# Nanobody mutations against a putative quinol monooxygenase

The target is a putative quinol monooxygenase from an unclassified Amnibacterium.

Target sequence: MTSGEAVTLLVTLQAGAGSGNRLRDELATLAALSRADPGCVRYDVLEDLQVRDRFVLWEEWLDEASLVDHNTKPHVARFLEVAAALSAVPMEVQRLRRSA

Starting nanobody (VHH), numbered sequentially along the chain: QVQLVESGGGLVQAGGSLRLSCAASESISSLYSVGWFRQAPGPEREFVATIFINVGVAYYRNSVKGRFTISRDNAKNTVYLQMNNMKPEDTAVYYCAASRWMAFSRADNYDYWGQGTQVTVSS

Modelled complex:
Amino acid sequence: MTSGEAVTLLVTLQAGAGSGNRLRDELATLAALSRADPGCVRYDVLEDLQVRDRFVLWEEWLDEASLVDHNTKPHVARFLEVAAALSAVPMEVQRLRRSA
Amino acid sequence: QVQLVESGGGLVQAGGSLRLSCAASESISSLYSVGWFRQAPGPEREFVATIFINVGVAYYRNSVKGRFTISRDNAKNTVYLQMNNMKPEDTAVYYCAASRWMAFSRADNYDYWGQGTQVTVSS
């Protein structure tokens, strides 16, 4: 067992022109599957209210080992391929620690 | 500690090609993301491309899509950046970067960095 410290991620995605609905659907599929991965504490898809077709994944994992394991899953690999085609810009990931 | 060594930089005429190599001191299969950043005069390193080693998926800065290709050779512990149809604005120091977990376009998500290799595109 590696570190027991929880890992929080915010992942920002911006759909390309005409791809917003498809990206939303793919994110929903990813989230449903990811919630079942061992160590997943939270996996929410949020939509930006001011920037069209911008999404944020809010993830929380029990520890780094759980996140590393999640990143090996087929549903993650499939999503990475789909997102490369649907995104206007590369994704951004913030690694965070809960402080309050 | 993973050490990364870039090679293949140099001077090229506009419209020409160069291939950069990034050799890792350990198996690249232990790394999730390996990518390239570049720095022209200024404080920030600009994202160029990244490849996710275990799945083979690549992401590119829009301005290099179609001209640059990132690839991996697991047997040689090496990641390549093939740069075609080069333009003067591609002139920069190019850095290889790696992370043991998923990283994309933010430089601060990468834990290991090479020393850089100069690429100069003349008109």
């Amino acid at each position: 067992m590696t570190s027991g410290e929880a890992v929080t991620l915010l992942v920002t995605l911006q759909a390309g022109a005409g791809s917003g609905n498809r990206l939303r659907d793919e994110l929903a599929t990813l989230a449903a599957l990811s919630r079942a991965d061992p160590g997943c504490v939270r996996y929410d898809v949020l939509e930006d209210l001011q920037v069209r077709d911008r999404f944020v994944l809010w993830e929380e994992w029990l520890d780094e080992a759980s996140l590393v394991d999640h990143n090996t899953k087929p549903h993650v690999a499939r999503f990475l391929e789909v997102a490369a085609a649907l995104s206007a810009v590369p994704m951004e990931v913030q690694r965070l620690r809960r402080s309050a | 500690q993973v050490q990364l060594v870039e090679s293949g930089g140099g001077l090229v005429q506009a419209g020409g090609s160069l291939r950069l190599s990034c050799a890792a001191s350990e198996s690249i299969s232990s790394l999730y993301s390996v990518g390239w950043f570049r720095q022209a005069p200024g404080p920030e390193r600009e994202f160029v491309a990244t490849i996710f080693i275990n799945v083979g998926v690549a992401y590119y800065r829009n301005s290099v899509k179609g001209r640059f290709t990132i690839s991996r050779d697991n047997a040689k512990n090496t990641v390549y950046l093939q740069m075609n149809n080069m333009k003067p604005e591609d002139t920069a120091v190019y850095y290889c970067a790696a992370s043991r977990w998923m990283a994309f376009s933010r430089a601060d998500n990468y834990d290991y960095w090479g020393q850089g290799t100069q690429v100069t595109v003349s008109s």

All structures and binding effects described here are model predictions, not experimental findings.

## 1. Val57Asn

The Val57Asn mutation is predicted to severely compromise affinity for the target. In the starting nanobody, our initial reference, Val57 of CDR2 rests against the target's helical residues Leu80 and Glu81. With asparagine there, the model finds no reliable binding arrangement. A polar amide is probably a poor replacement for a branched hydrocarbon next to leucine, so we keep valine.

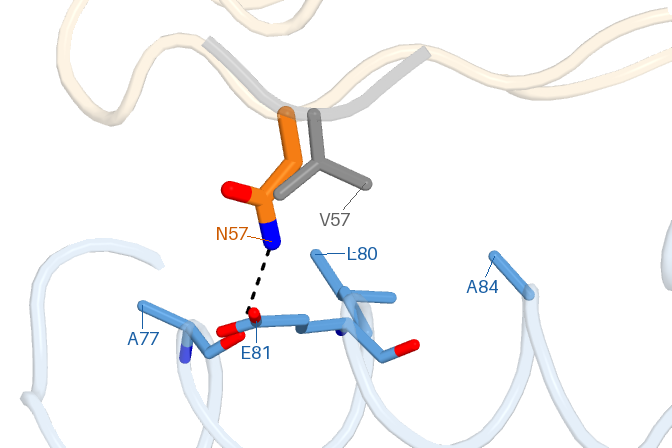
Val57Asn beside target Ala77, Leu80, Glu81 and Ala84, with the old side chain in gray, the new one in orange and target residues in blue. Throughout, dashed lines are the polar contacts of just the one model drawn; the description keeps to bonds found in a majority of the models.

## 2. Asn109Gly

If Asn109Gly is made, binding to the target is likely to be much poorer. Asn109, in CDR3, hydrogen-bonds to the backbone of Val93 on a target strand, and the glycine candidate cannot be placed with confidence. Glycine has no side chain to make that bond and also makes a loop more flexible, either of which could matter. The reference stands.

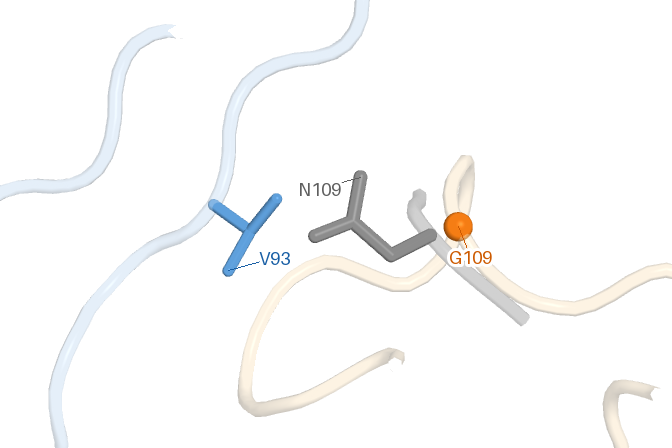
Asn109Gly with target Val93.

## 3. Asn109Asp

Note: Asn109Asp is expected to greatly weaken the complex with the target. Again, no dependable structure emerges. Aspartate has nearly the shape of asparagine, but carries a negative charge and cannot donate a side-chain hydrogen bond. This suggests that the backbone of target Val93 needs a donor opposite it, and Asn109 stays.

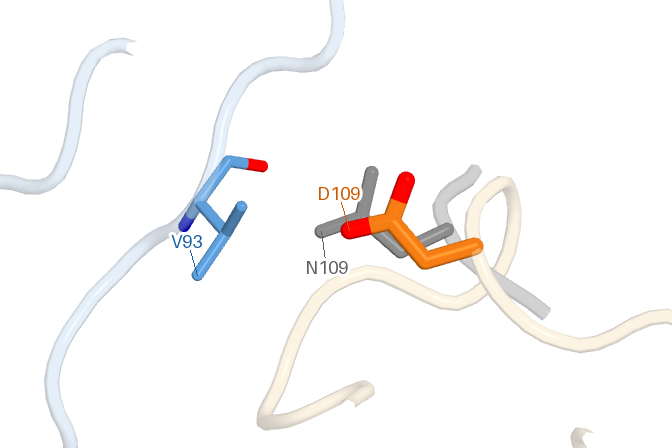
Asn109Asp with target Val93.

## 4. Ser105Tyr

The Ser105Tyr variant shows sharply reduced predicted binding. Ser105 of CDR3 hydrogen-bonds to the backbone of target Met91, whereas the tyrosine candidate has no well-defined bound position. Both residues offer a hydroxyl, but tyrosine holds it at the far end of a ring that may not fit so close to the target's main chain. We retain serine.

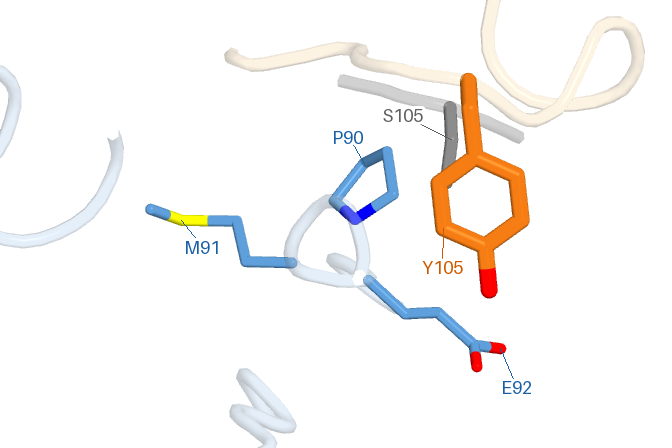
Ser105Tyr near target Pro90, Met91 and Glu92.

## 5. Trp101Leu

The binder with Trp101Leu is predicted to outbind the reference by a wide margin. Tryptophan at this CDR3 position touches target Leu9, Val93 and Arg95. Leucine keeps the Arg95 contact, gives up the other two and meets Glu64 on a target helix. A smaller aliphatic side chain may settle more easily against the hydrocarbon portions of Glu64 and Arg95 than a broad, rigid ring system does. This candidate becomes the reference.

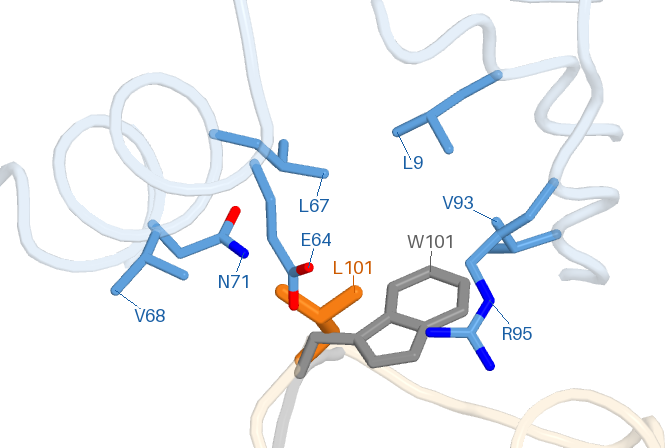
Trp101Leu among target Leu9, Glu64, Leu67, Val68, Asn71, Val93 and Arg95.

## 6. Tyr32Trp

The Tyr32Trp mutation compromises predicted affinity. Tyr32 of CDR1 lies against target Asn71 and hydrogen-bonds to its backbone. Tryptophan preserves the packing but not the bond, and elsewhere the nanobody's Tyr59 loses touch with target Ala83. The tyrosine hydroxyl seems to supply an anchor that a larger ring cannot replace, so the mutation is dropped.

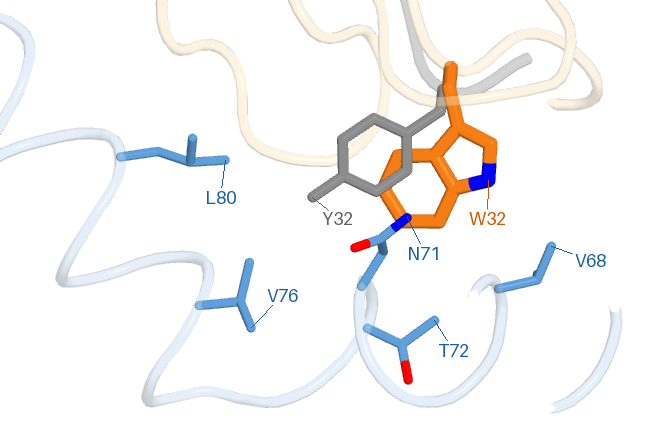
Tyr32Trp near target Val68, Asn71, Thr72, Val76 and Leu80.

## 7. Ser99Leu

If Ser99Leu is made, binding is likely to be far poorer. Ser99 of CDR3 only grazes target Arg95, yet leucine leaves the model without a trustworthy complex. So light a contact hardly explains the loss, though the larger side chain might crowd Arg95 or distort the nanobody's loop. Serine remains.

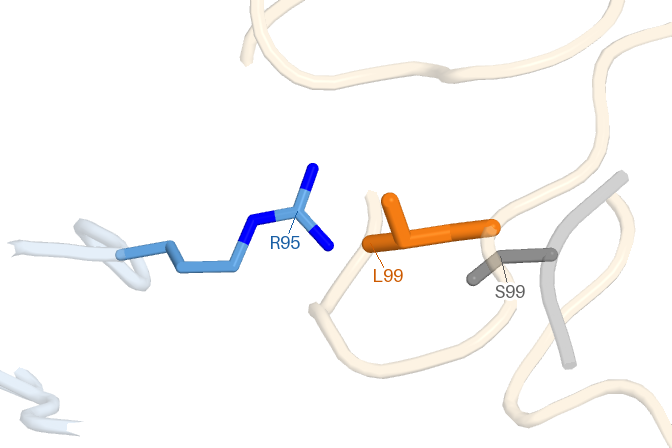
Ser99Leu with target Arg95.

## 8. Asp108Phe

Note: Asp108Phe is expected to weaken the complex substantially. Neither side chain at this CDR3 position makes lasting contact with the target. The nanobody's Tyr59 does come away from target Ala83, but that seems too little to account for the result. Aspartate may help shape the loop, and we leave it in place.

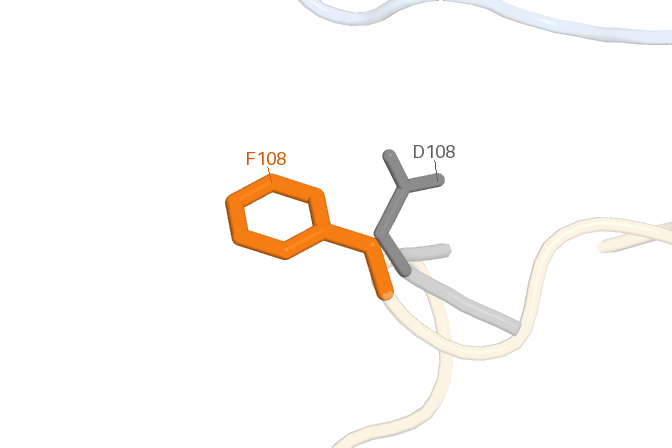
Asp108Phe, with no target residue close enough to be drawn.

## 9. Arg106Leu

The Arg106Leu variant shows reduced binding in the model. Arg106 of CDR3 lies along Glu92 on the target strand. Leucine does so too, and the nanobody's Asn109 even gains contact with target Arg95. The contacts therefore do not explain the decline, although losing a positive charge beside a glutamate may contribute. The reference is unchanged.

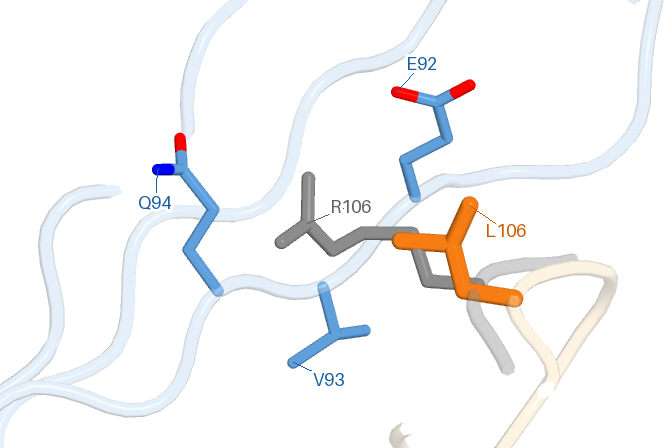
Arg106Leu beside target Glu92, Val93 and Gln94.

## 10. Leu101His

The binder with Leu101His is predicted to underperform the reference badly. Histidine touches target Glu64 and Arg95, as leucine does, and adds a hydrogen bond to Glu64. A new bond need not be a net gain, because polar groups must shed water to form it. With both tryptophan and histidine behind leucine, this site appears to prefer an aliphatic side chain to a ring. We keep Leu101.

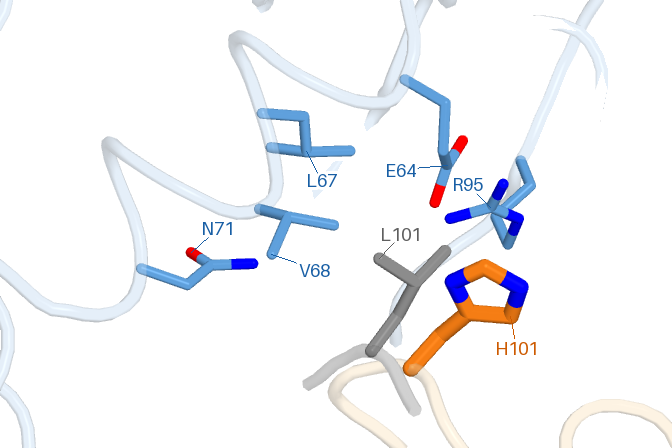
Leu101His among target Glu64, Leu67, Val68, Asn71 and Arg95.

## 11. Asp108Arg

The Asp108Arg mutation is predicted to lower affinity. Arginine, like aspartate, stays out of steady contact with the target. Its neighbors shift: nanobody Arg106 trades packing on target Glu92 for a salt bridge with it, and nanobody Asn109 reaches target Arg95. These gains leave the outcome unexplained. Since phenylalanine also does worse here, an indirect role for Asp108 looks plausible, and it stays.

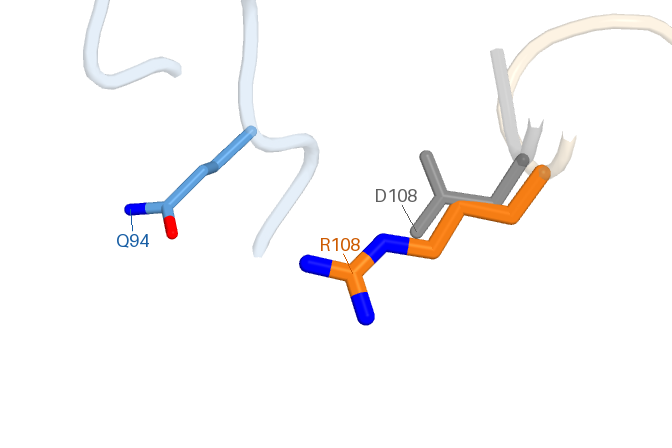
Asp108Arg with target Gln94.

## 12. Tyr59Phe

If Tyr59Phe is made, binding is likely to be better. Tyr59 of CDR2 hydrogen-bonds to the backbone of target Leu80 and Ala84, and contacts target Ala83, Ala84, Pro90 and Met91. Phenylalanine gives up the hydrogen bonds and the Pro90 contact but keeps the rest. Meanwhile, nanobody Ser105 gains a backbone-to-backbone hydrogen bond with target Met91.

This patch is largely nonpolar, so burying the hydroxyl may cost more than its bonds repay. The candidate, carrying Leu101 and Phe59, is our new reference.

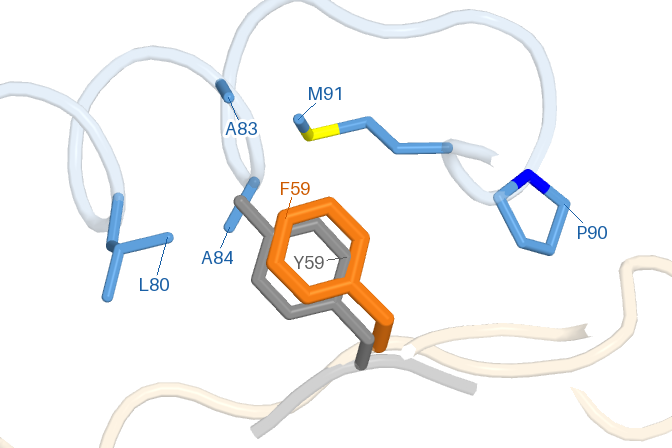
Tyr59Phe among target Leu80, Ala83, Ala84, Pro90 and Met91.

## 13. Arg106Lys

Note: Arg106Lys is expected to weaken the complex. Lysine keeps both the positive charge and the contact with target Glu92, while nanobody Tyr32 loses contact with target Leu80. Charge alone thus seems insufficient. As leucine also falls short, arginine's broad, flat guanidinium group may be what suits this spot. Arg106 is retained.

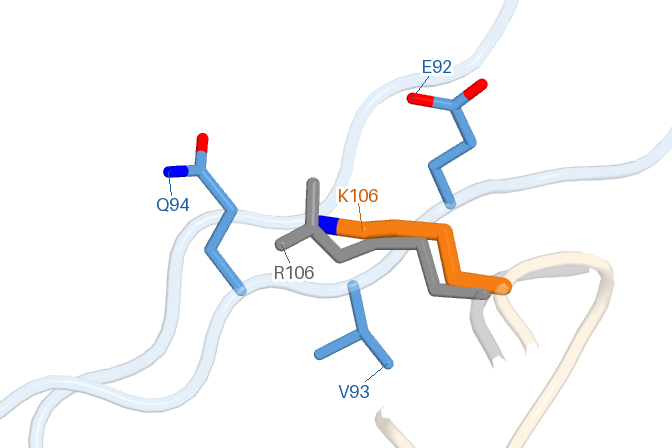
Arg106Lys beside target Glu92, Val93 and Gln94.

## 14. Phe52Met

The Phe52Met variant shows improved predicted binding. Both side chains at this CDR2 position press against target Leu80. With methionine, nanobody Phe59 also reaches Leu80, and nanobody Asn109 packs against target Arg95. The slimmer, more flexible chain probably keeps the hydrophobic contact while letting its neighbors close in. Met52 joins Phe59 and Leu101 in the reference.

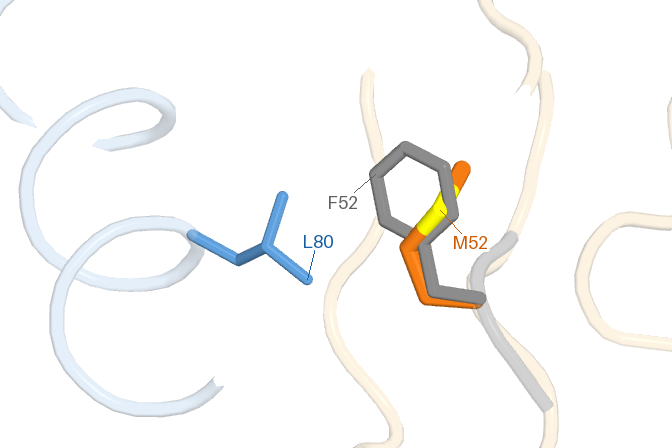
Phe52Met with target Leu80.

## 15. Asn109Ser

The binder with Asn109Ser roughly matches the reference in predicted binding. Serine preserves the hydrogen bond to the backbone of target Val93, but loses asparagine's packing and main-chain hydrogen bond with target Arg95. Possibly in compensation, nanobody Leu101 meets target Leu67 and nanobody Arg106 meets target Gln94. Set beside glycine and aspartate, this result points to a need for a small, neutral hydrogen-bond donor. With no clear gain, we keep asparagine.

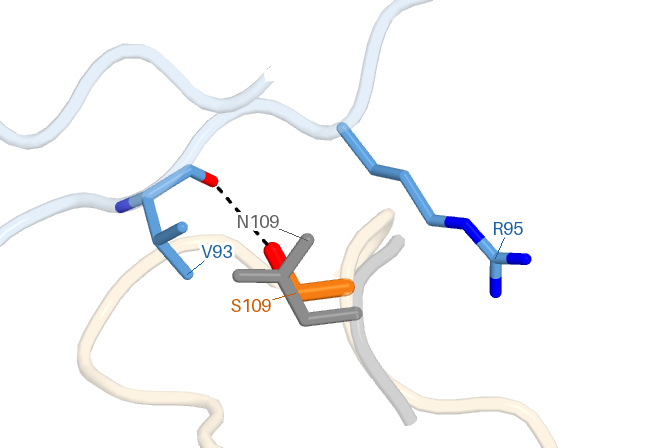
Asn109Ser with target Val93 and Arg95.

## 16. Asp111Tyr

The Asp111Tyr mutation is predicted to leave affinity about the same. Asp111 of CDR3 forms a salt bridge with target Arg95 in the starting design, but only brushes it in the current reference, as does tyrosine. Nanobody Leu101 and Asn109 lose their Arg95 contacts at no evident cost. This position appears tolerant, and the mutation is not carried forward.

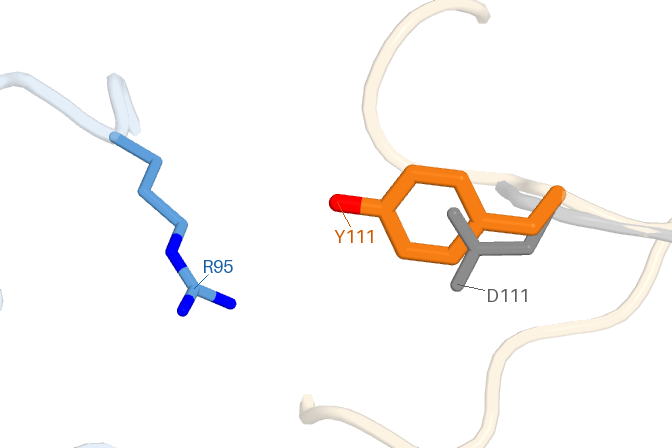
Asp111Tyr with target Arg95.

## The resulting design

The best design is candidate 14, which combines Trp101Leu, Tyr59Phe and Phe52Met. It is predicted to bind far better than the starting nanobody, and its interface is modelled with confidence.

Final sequence: QVQLVESGGGLVQAGGSLRLSCAASESISSLYSVGWFRQAPGPEREFVATIMINVGVAFYRNSVKGRFTISRDNAKNTVYLQMNNMKPEDTAVYYCAASRLMAFSRADNYDYWGQGTQVTVSS

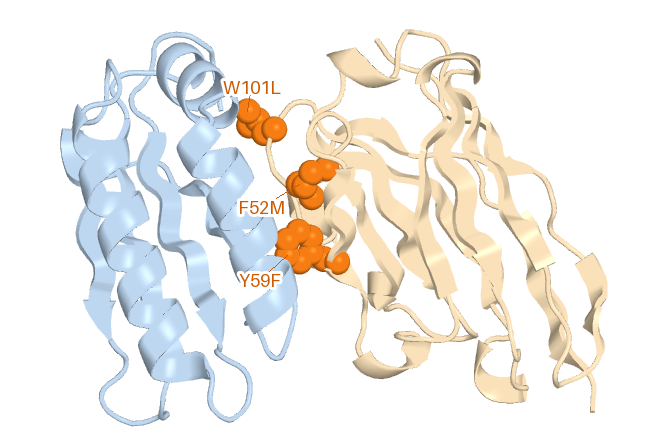
The whole final complex, with the target in pale blue, the nanobody in pale orange and the side chains that differ from the start as orange spheres.

## What the predictions favor

On the target's helical surface, the predictions favor hydrophobic cover for Leu80, supplied by nanobody Met52, Val57, Phe59, Met102 and Phe104. Flexible methionine is preferred at 52 and a ring without a hydroxyl at 59. Around this core, nanobody Tyr32 bonds to the backbone of target Asn71. Untested supporting contacts pair nanobody Val55, Phe47 and Asn62 with target Ala77, Pro90 and Ala88, respectively.

Along the target's strand, the nanobody does best with a neutral donor at 109, asparagine or serine, for the Val93 backbone. It also benefits from arginine at 106 beside target Glu92 and leucine at 101 against target Arg95. Small serines suit nanobody positions 105 and 99, the latter hydrogen-bonding to target Arg95 in the final model.

The predictions argue against a polar amide at nanobody position 57, tryptophan at 32, bulk at 99 or 105, rings at 101, and glycine or aspartate at 109. They also favor keeping Asp108, even though it has no steady contact with the target.